# Head decoration protein and a nanobody: study questions on binding

The target is the head decoration protein from Elstera (the sequence may be one domain of it): MAKTLTQSAVALQIVHETDAKYCREEASLLRGHAYPAGLILGIVTEDGADKGKFGPHDPTATDGRAAVAAILIYRQYPDDTVPVSGPPVRVAVLRRGPASVTEGSLIRHPSIDTVAEKAAQDADLLATLGIRVLPQA

The binder is a nanobody, and its starting sequence is: QVQLVESGGGLVQAEGSLRLSCLVSGDTSNILLLGWYRQAPGKQREFVARIMSLGVTLYADSVRGRFTISKDNSKKTLYLQMGSLQPEDTAVYYCRLINYYDYWGQGTQVTVSS

Folding the sequences together gives this model.
Amino acid sequence: MAKTLTQSAVALQIVHETDAKYCREEASLLRGHAYPAGLILGIVTEDGADKGKFGPHDPTATDGRAAVAAILIYRQYPDDTVPVSGPPVRVAVLRRGPASVTEGSLIRHPSIDTVAEKAAQDADLLATLGIRVLPQA
Amino acid sequence: QVQLVESGGGLVQAEGSLRLSCLVSGDTSNILLLGWYRQAPGKQREFVARIMSLGVTLYADSVRGRFTISKDNSKKTLYLQMGSLQPEDTAVYYCRLINYYDYWGQGTQVTVSS
Repeated sequence: MAKTLTQSAVALQIVHETDAKYCREEASLLRGHAYPAGLILGIVTEDGADKGKFGPHDPTATDGRAAVAAILIYRQYPDDTVPVSGPPVRVAVLRRGPASVTEGSLIRHPSIDTVAEKAAQDADLLATLGIRVLPQA
Repeated sequence: QVQLVESGGGLVQAEGSLRLSCLVSGDTSNILLLGWYRQAPGKQREFVARIMSLGVTLYADSVRGRFTISKDNSKKTLYLQMGSLQPEDTAVYYCRLINYYDYWGQGTQVTVSS
């Protein structure tokens, strides 16, 4: 009999996107973080070896990941964790709209947890990336 | 194309108050982040507060309830009202704006004496 587990989804639920070739990009991930499907990502803007890599959006980060930059489309590993060392990890991200995703398939930083904070982040996703967040039906 | 100039720092006794200002010049459209960070001697720069869309604010736990971030769009100025200051709040305070580029101000020194 299988154990009861809490698992992330295998993919972000994209309801609509105008053109997947335009809306999606291949991106390099920062290693050593958890990457469930639907994770909101920031991009490293700080100079150094990691500049231009994507990692978990953290609204308080100093390295540039405090700004929303993309949403991870697919689960990368069964336990969602990218090990600290290994070859480069290249993934598909939803980088821009016009596109719509379901609210229930997004994974946010824990500090974004009130209705008002989630609404503000959804407004940021729309204004900056053209990605609309839809209520889960 | 964005310039950030902080002011309002200084020396203040514990339990005192200060109001920091950050004048934002240049293109203020498409802001992804607007907020305050600080760096104490010998420590890494840390988050203090930011304003998100719809006027929603986030605060570091260490300043919640004591600091208030606000902005005045007509004056293009970001504020940090700091109350109940403690010696641990001593730091250089930086304004930060991210649009297509990541901008930091030069910082303003806040010193809280016991």

All structures and effects described here are what a structure prediction model expects, not measurements, and real binding may differ.

1. The first candidate makes two changes to the start: L58F in CDR2 and Y100D in CDR3. Is it expected to bind better or worse? Predicted affinity rises, and this candidate becomes the current lead. Leu58 packs on the target's Pro59 and Glu117; Phe58 keeps both and adds Ser111 and Ile112. The larger aromatic ring probably covers more of this surface. Residue 100 has no steady target contact before or after, so its part is unclear, and Arg96 loses its packing on the target's Thr62.

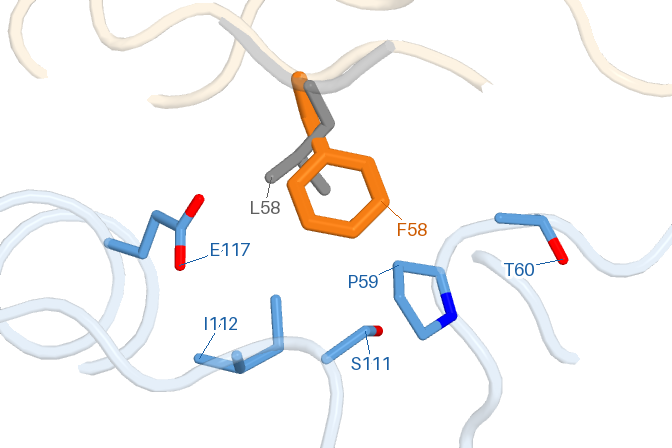
L58F beside the target's Pro59, Thr60, Ser111, Ile112 and Glu117, with the old side chain in gray, the new one in orange and the target's residues in blue. Only one of the repeated predictions is pictured each time, with dashes for its possible hydrogen bonds; some don't hold up in repeat predictions, and the text doesn't count them.

2. Next come L32I in CDR1 and S53T in CDR2. What do two such modest swaps do? The candidate underperforms the current lead in silico by a wide margin, so the lead stays. Yet Ile32 still packs on the target's Ala67 and Thr128, as Leu32 does. Thr53 keeps the hydrogen bond to the target's Asp124, while its packing moves from Ala120 to Ala123. These contacts don't account for so large a drop.

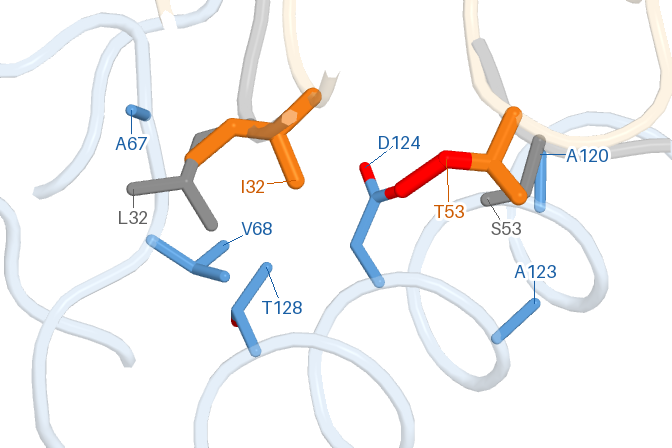
L32I and S53T, with the target's Ala67, Val68, Ala120, Ala123, Asp124 and Thr128.

3. Suppose two CDR2 positions both become tyrosine, through S53Y and F58Y. Does the candidate gain or lose? It is expected to be a far weaker binder, and the current lead is kept. In the lead, Ser53 packs on the target's Ala120 and hydrogen-bonds to Asp124, while Phe58 packs on Pro59, Ser111, Ile112 and Glu117. The model finds no reliable placement for the variant, so its new contacts can't be read. Tyr53 is much bulkier than serine and may not fit, but the pair was tested together.

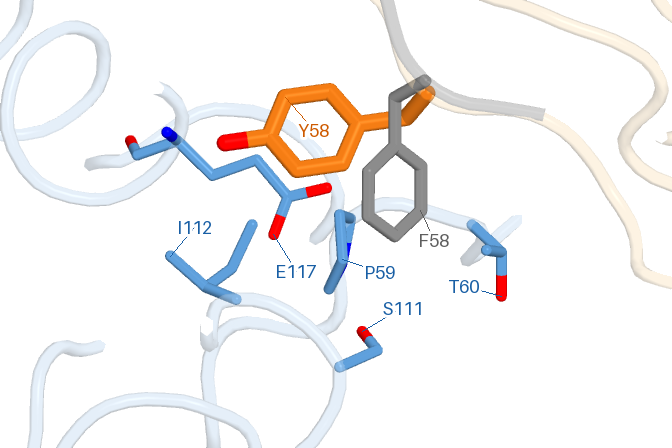
F58Y laid onto the earlier design's pose, near the target's Pro59, Thr60, Ser111, Ile112 and Glu117.

4. Now S53Y is paired with L33F in CDR1. How does this candidate compare with the current lead? Its predicted affinity falls steeply, and the lead is unchanged. Leu33 packs on the target's Ala66, and Ser53 has its contacts with Ala120 and Asp124; neither set can be traced in the variant, whose pose is uncertain. Both new side chains are larger than the old ones, so crowding is a plausible cause, though not one that can be pinned on either change.

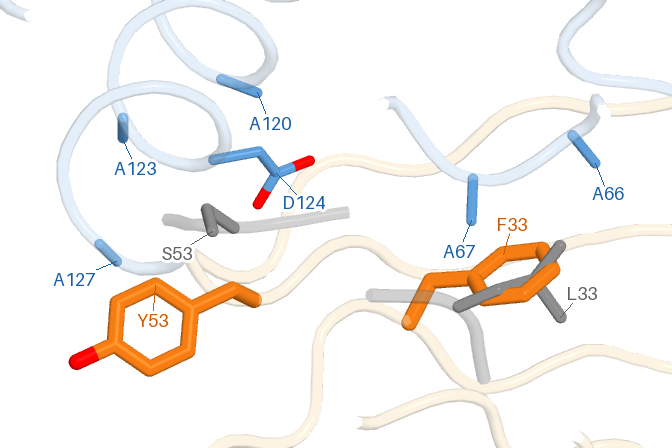
S53Y and L33F laid onto the earlier design's pose, near the target's Ala66, Ala67, Ala120, Ala123, Asp124 and Ala127.

5. What follows from L54F in CDR2 together with R96K in CDR3? A much weaker binder is expected, and the current lead holds its place. Leu54 packs on three target alanines, Ala119, Ala120 and Ala123, and the side chain of Arg96 hydrogen-bonds to the backbone of Thr62. The model gives no dependable pose to show what replaces them. Lysine keeps arginine's positive charge but can form fewer hydrogen bonds, which may contribute; the effect of L54F can't be separated.

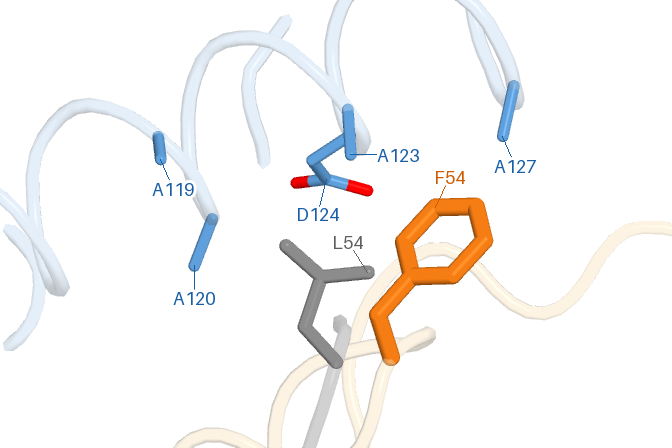
L54F with the target's Ala119, Ala120, Ala123, Asp124 and Ala127.

6. R50S and L54I both fall in CDR2. Does the candidate match the current lead? Far from it: it underperforms strongly in silico, and the lead remains. The side chain of Arg50 hydrogen-bonds to the backbone of the target's Pro59 and Ala66, and Leu54 packs on Ala119, Ala120 and Ala123. Serine is much shorter than arginine and probably can't span the same distance. The variant's placement is too uncertain to confirm this, and L54I may share the blame.

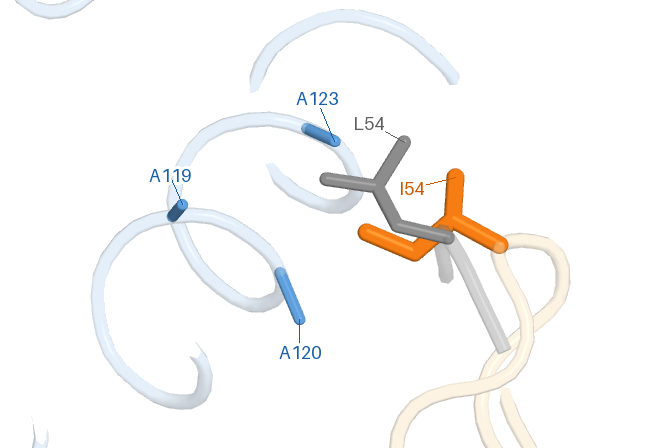
L54I laid onto the earlier design's pose, near the target's Ala119, Ala120 and Ala123.

7. In the same loop, R50Y removes a positive charge and S53R adds one. Where does that leave the candidate? Its predicted affinity drops sharply, so the current lead stands. Arg53 does form a salt bridge with the target's Asp124 and packs on Ala123, Asp124 and Ala127. Tyr50, however, only packs on Pro59, without arginine's hydrogen bonds to the backbone of Pro59 and Ala66. Elsewhere, Leu32 and Ile98 lose their packing on Ala67, and Tyr37 loses its hydrogen bond to the backbone of Ala61. The new charge pairing apparently doesn't repay these losses.

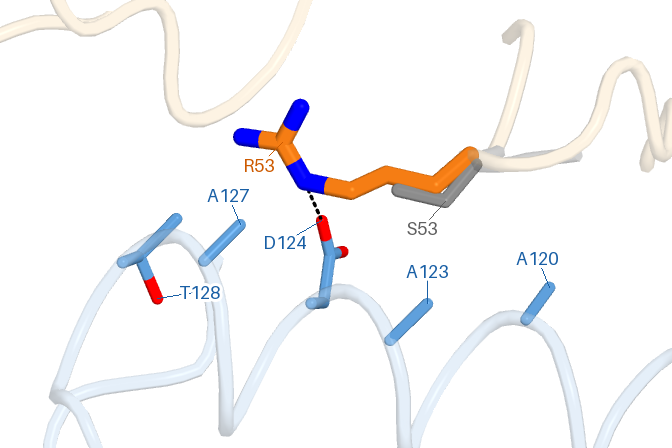
S53R with the target's Ala120, Ala123, Asp124, Ala127 and Thr128.

8. L32R in CDR1 is combined with N99S in CDR3. Is the candidate stronger or weaker? It outperforms the current lead in silico and replaces it. Arg32 keeps leucine's packing on the target's Ala67 and Thr128, and its side chain adds a hydrogen bond to the backbone of Val68. That extra polar contact probably helps. Residue 99 has no steady target contact either way. Ser53 shifts as well: its backbone gains a hydrogen bond to Asp124, while its packing on Ala120 is lost.

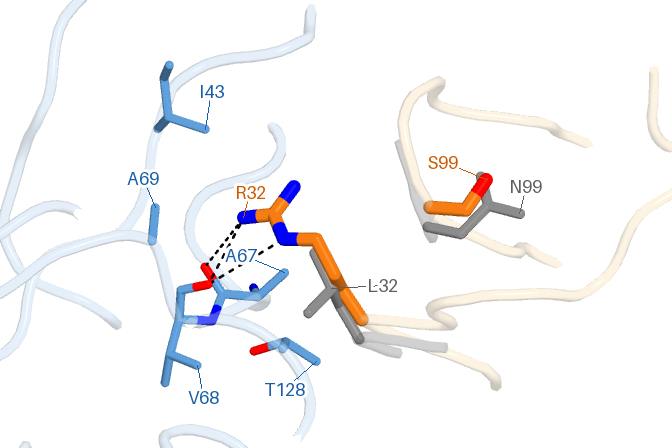
L32R and N99S, with the target's Ile43, Ala67, Val68, Ala69 and Thr128.

9. R32Q and L33Y are neighbors in CDR1. Can this polar pair serve as well? The candidate is expected to be a far weaker binder, and the current lead stays. Gln32 packs only on the target's Thr128, losing Ala67 and the hydrogen bond to Val68. Tyr33 still packs on Ala66 and gains a hydrogen bond to the backbone of Pro59. Arg50 gives up its own bond to Pro59 but gains a salt bridge with Asp124, and Arg96 adds a hydrogen bond to the backbone of Ala61. With gains and losses this mixed, the contacts alone don't explain the size of the fall.

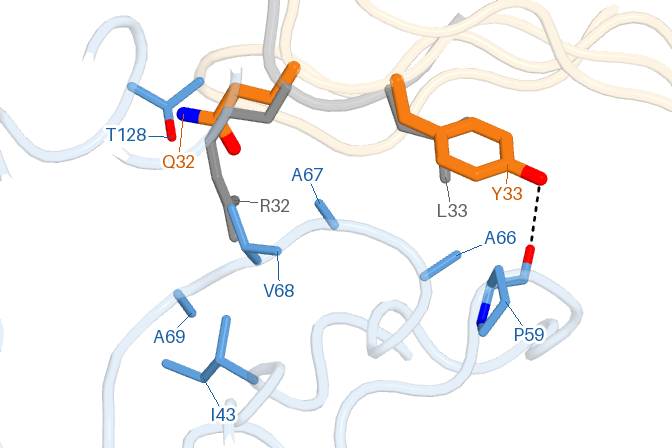
R32Q and L33Y, with the target's Ile43, Pro59, Ala66, Ala67, Val68, Ala69 and Thr128.

10. What if L33M in CDR1 is joined by V56Y in CDR2? Predicted affinity falls heavily, and the current lead is retained. Leu33 packs on the target's Ala66, and Val56 packs on Ala116, Glu117 and Ala120. No trustworthy pose shows where the new side chains go. Tyrosine is far larger than valine and may crowd this patch, but L33M could also play a part.

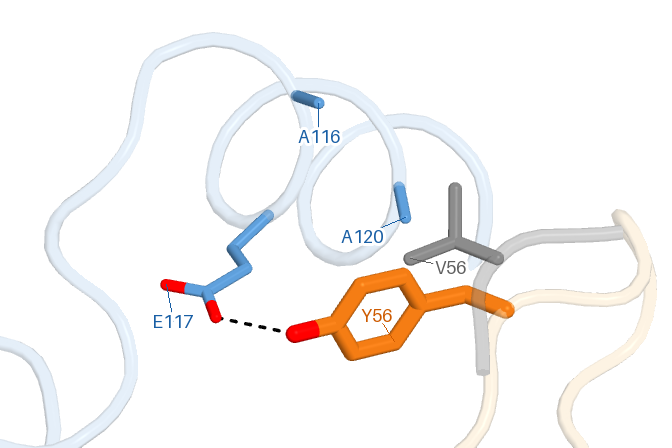
V56Y with the target's Ala116, Glu117 and Ala120.

11. R50K keeps a positive charge in CDR2, while V56P alters a small nonpolar residue nearby. Is that enough to hold the interface? The candidate underperforms by a large margin in silico, leaving the current lead in place. At stake are the hydrogen bonds from Arg50's side chain to the backbone of Pro59 and Ala66, and Val56's packing on Ala116, Glu117 and Ala120. The model can't place the variant with confidence. Proline restricts the backbone and may disturb the loop, though R50K can't be ruled out.

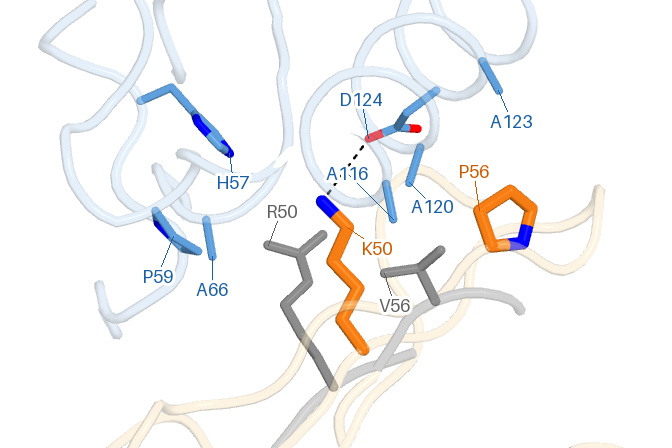
R50K and V56P, with the target's His57, Pro59, Ala66, Ala116, Ala120, Ala123 and Asp124.

12. I31W and R32T sit side by side in CDR1. How do they fare? The candidate is expected to be a weaker binder, though the drop is less severe than in most of the weaker candidates so far, and the current lead is kept. Residue 31 makes only marginal contact with the target's Thr128, as isoleucine or as tryptophan. Thr32 still packs on Ala67 and Thr128 but lacks arginine's hydrogen bond to the backbone of Val68, which is a likely reason for the fall. Ile98 gains packing on Gly64.

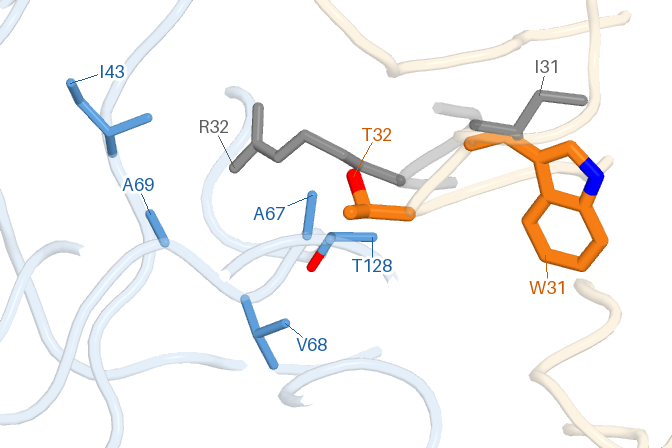
R32T and I31W, with the target's Ile43, Ala67, Val68, Ala69 and Thr128.

13. R32I in CDR1 and F58T in CDR2 each give a smaller side chain. What is the result? Predicted affinity falls by a large amount, and the current lead stays. Arg32 supplies packing on Ala67 and Thr128 and the bond to Val68's backbone; Phe58 packs on Pro59, Thr60, Ser111, Ile112 and Glu117. The variant's pose is unresolved. Threonine lacks the bulk to cover all that Phe58 does, and isoleucine can't form arginine's side-chain hydrogen bond, so either change could be costly.

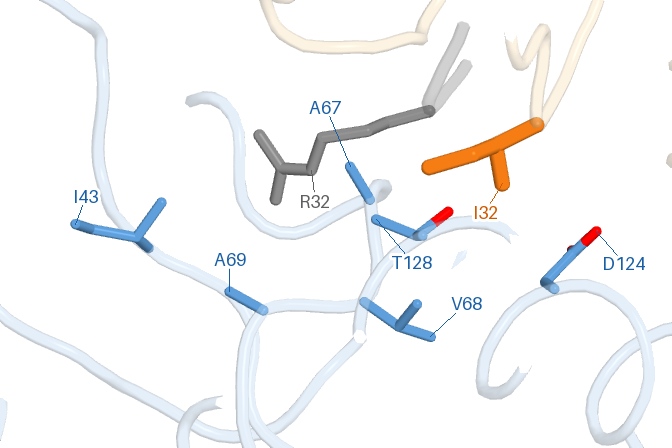
R32I with the target's Ile43, Ala67, Val68, Ala69, Asp124 and Thr128.

14. L33W in CDR1 comes with D102S in CDR3. Does the candidate improve on the current lead? No, it is expected to bind far more weakly, and the lead is unchanged. Leu33 packs on the target's Ala66, while Asp102 packs on and hydrogen-bonds to Thr45. What becomes of these contacts is unknown, since the model settles on no clear pose. Tryptophan is much larger than leucine and may not fit, but the loss of Asp102 could matter too.

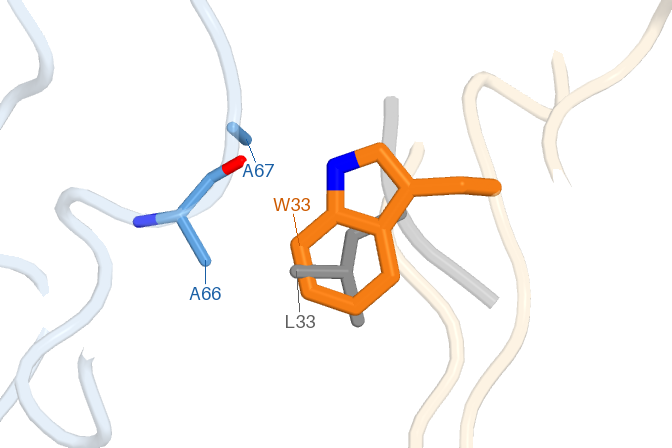
L33W laid onto the earlier design's pose, near the target's Ala66 and Ala67.

15. Consider R32Y in CDR1 with M52Q in CDR2. Which way does the prediction go? Strongly downward: the candidate underperforms in silico, and the current lead remains. Arg32 has its packing on Ala67 and Thr128 and its bond to Val68's backbone, and Met52 packs on Ala120 and Gln121. The variant's own contacts are too uncertain to describe. Glutamine is more polar than methionine and may suit the packing against Ala120 less well, but R32Y is an equally possible cause.

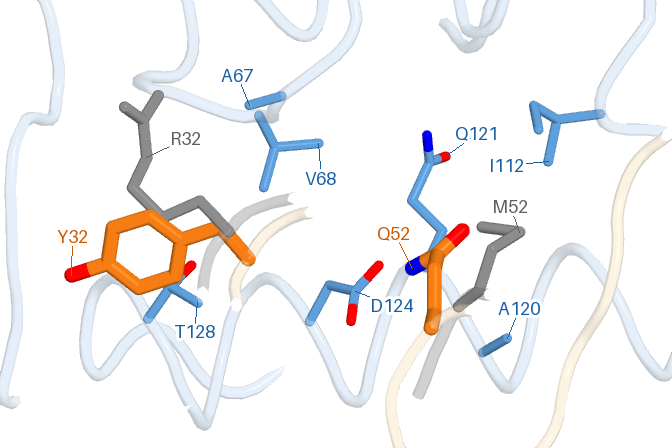
R32Y and M52Q laid onto the earlier design's pose, near the target's Ala67, Val68, Ile112, Ala120, Gln121, Asp124 and Thr128.

16. S53E and L54D place two acidic residues next to each other in CDR2. Stronger or weaker? Much weaker, by prediction, and the current lead is not replaced. Ser53 packs on the target's Ala123 and hydrogen-bonds to Asp124 through both side chain and backbone; Leu54 packs on Ala119 and Ala123. The model offers no firm placement for the variant. Negative charges brought near Asp124 would be expected to repel it, though the two changes can't be told apart.

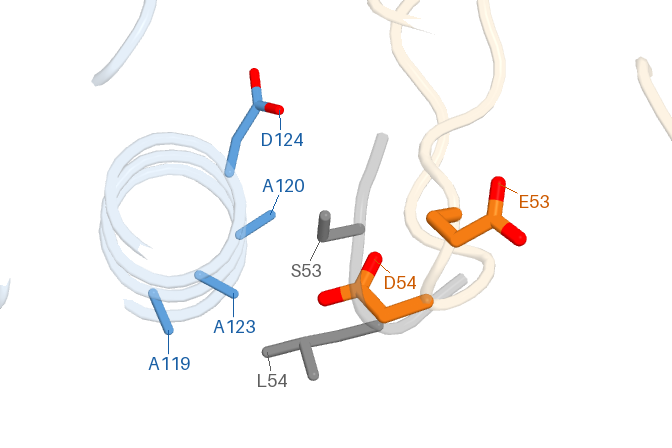
S53E and L54D, with the target's Ala119, Ala120, Ala123 and Asp124.

The best design overall is the candidate from question 8, which carries L32R, L58F, N99S and Y100D. It is predicted to be a far stronger binder than the start. Its sequence is: QVQLVESGGGLVQAEGSLRLSCLVSGDTSNIRLLGWYRQAPGKQREFVARIMSLGVTFYADSVRGRFTISKDNSKKTLYLQMGSLQPEDTAVYYCRLISDYDYWGQGTQVTVSS

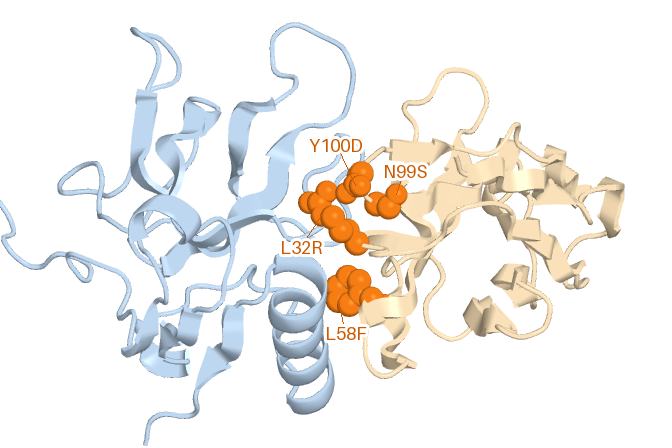
The whole final complex, with the target in pale blue, the binder in pale orange and the side chains that differ from the start as orange spheres.

What does this target want from a binder? The predictions favor a broad nonpolar CDR2 surface, edged by well-placed polar contacts. At position 58, phenylalanine looks best, covering Pro59, Thr60, Ser111, Ile112 and Glu117; tyrosine and threonine fared badly, but only alongside other changes. Leu54, Val56 and Met52 face a surface rich in alanine, and every replacement tried there came with a large predicted loss. Leu33, against Ala66, also looks best left alone.

Arginine is favored at position 32, where it joins packing to a hydrogen bond with the backbone of Val68. It is favored at position 50 too, for its bonds to the backbone of Pro59 and Ala66. Arg96 and Asp102 are worth keeping for their contacts with Thr62 and Thr45, though each was changed only once. Position 53 seems to want a small serine beside Asp124: larger, acidic and even basic side chains all came with large losses.

Every candidate made two changes, so these remain leanings rather than isolated effects. What to avoid, on this evidence, is bulk at 33 or 53, negative charge near Asp124, and the loss of arginine at 32 or 50.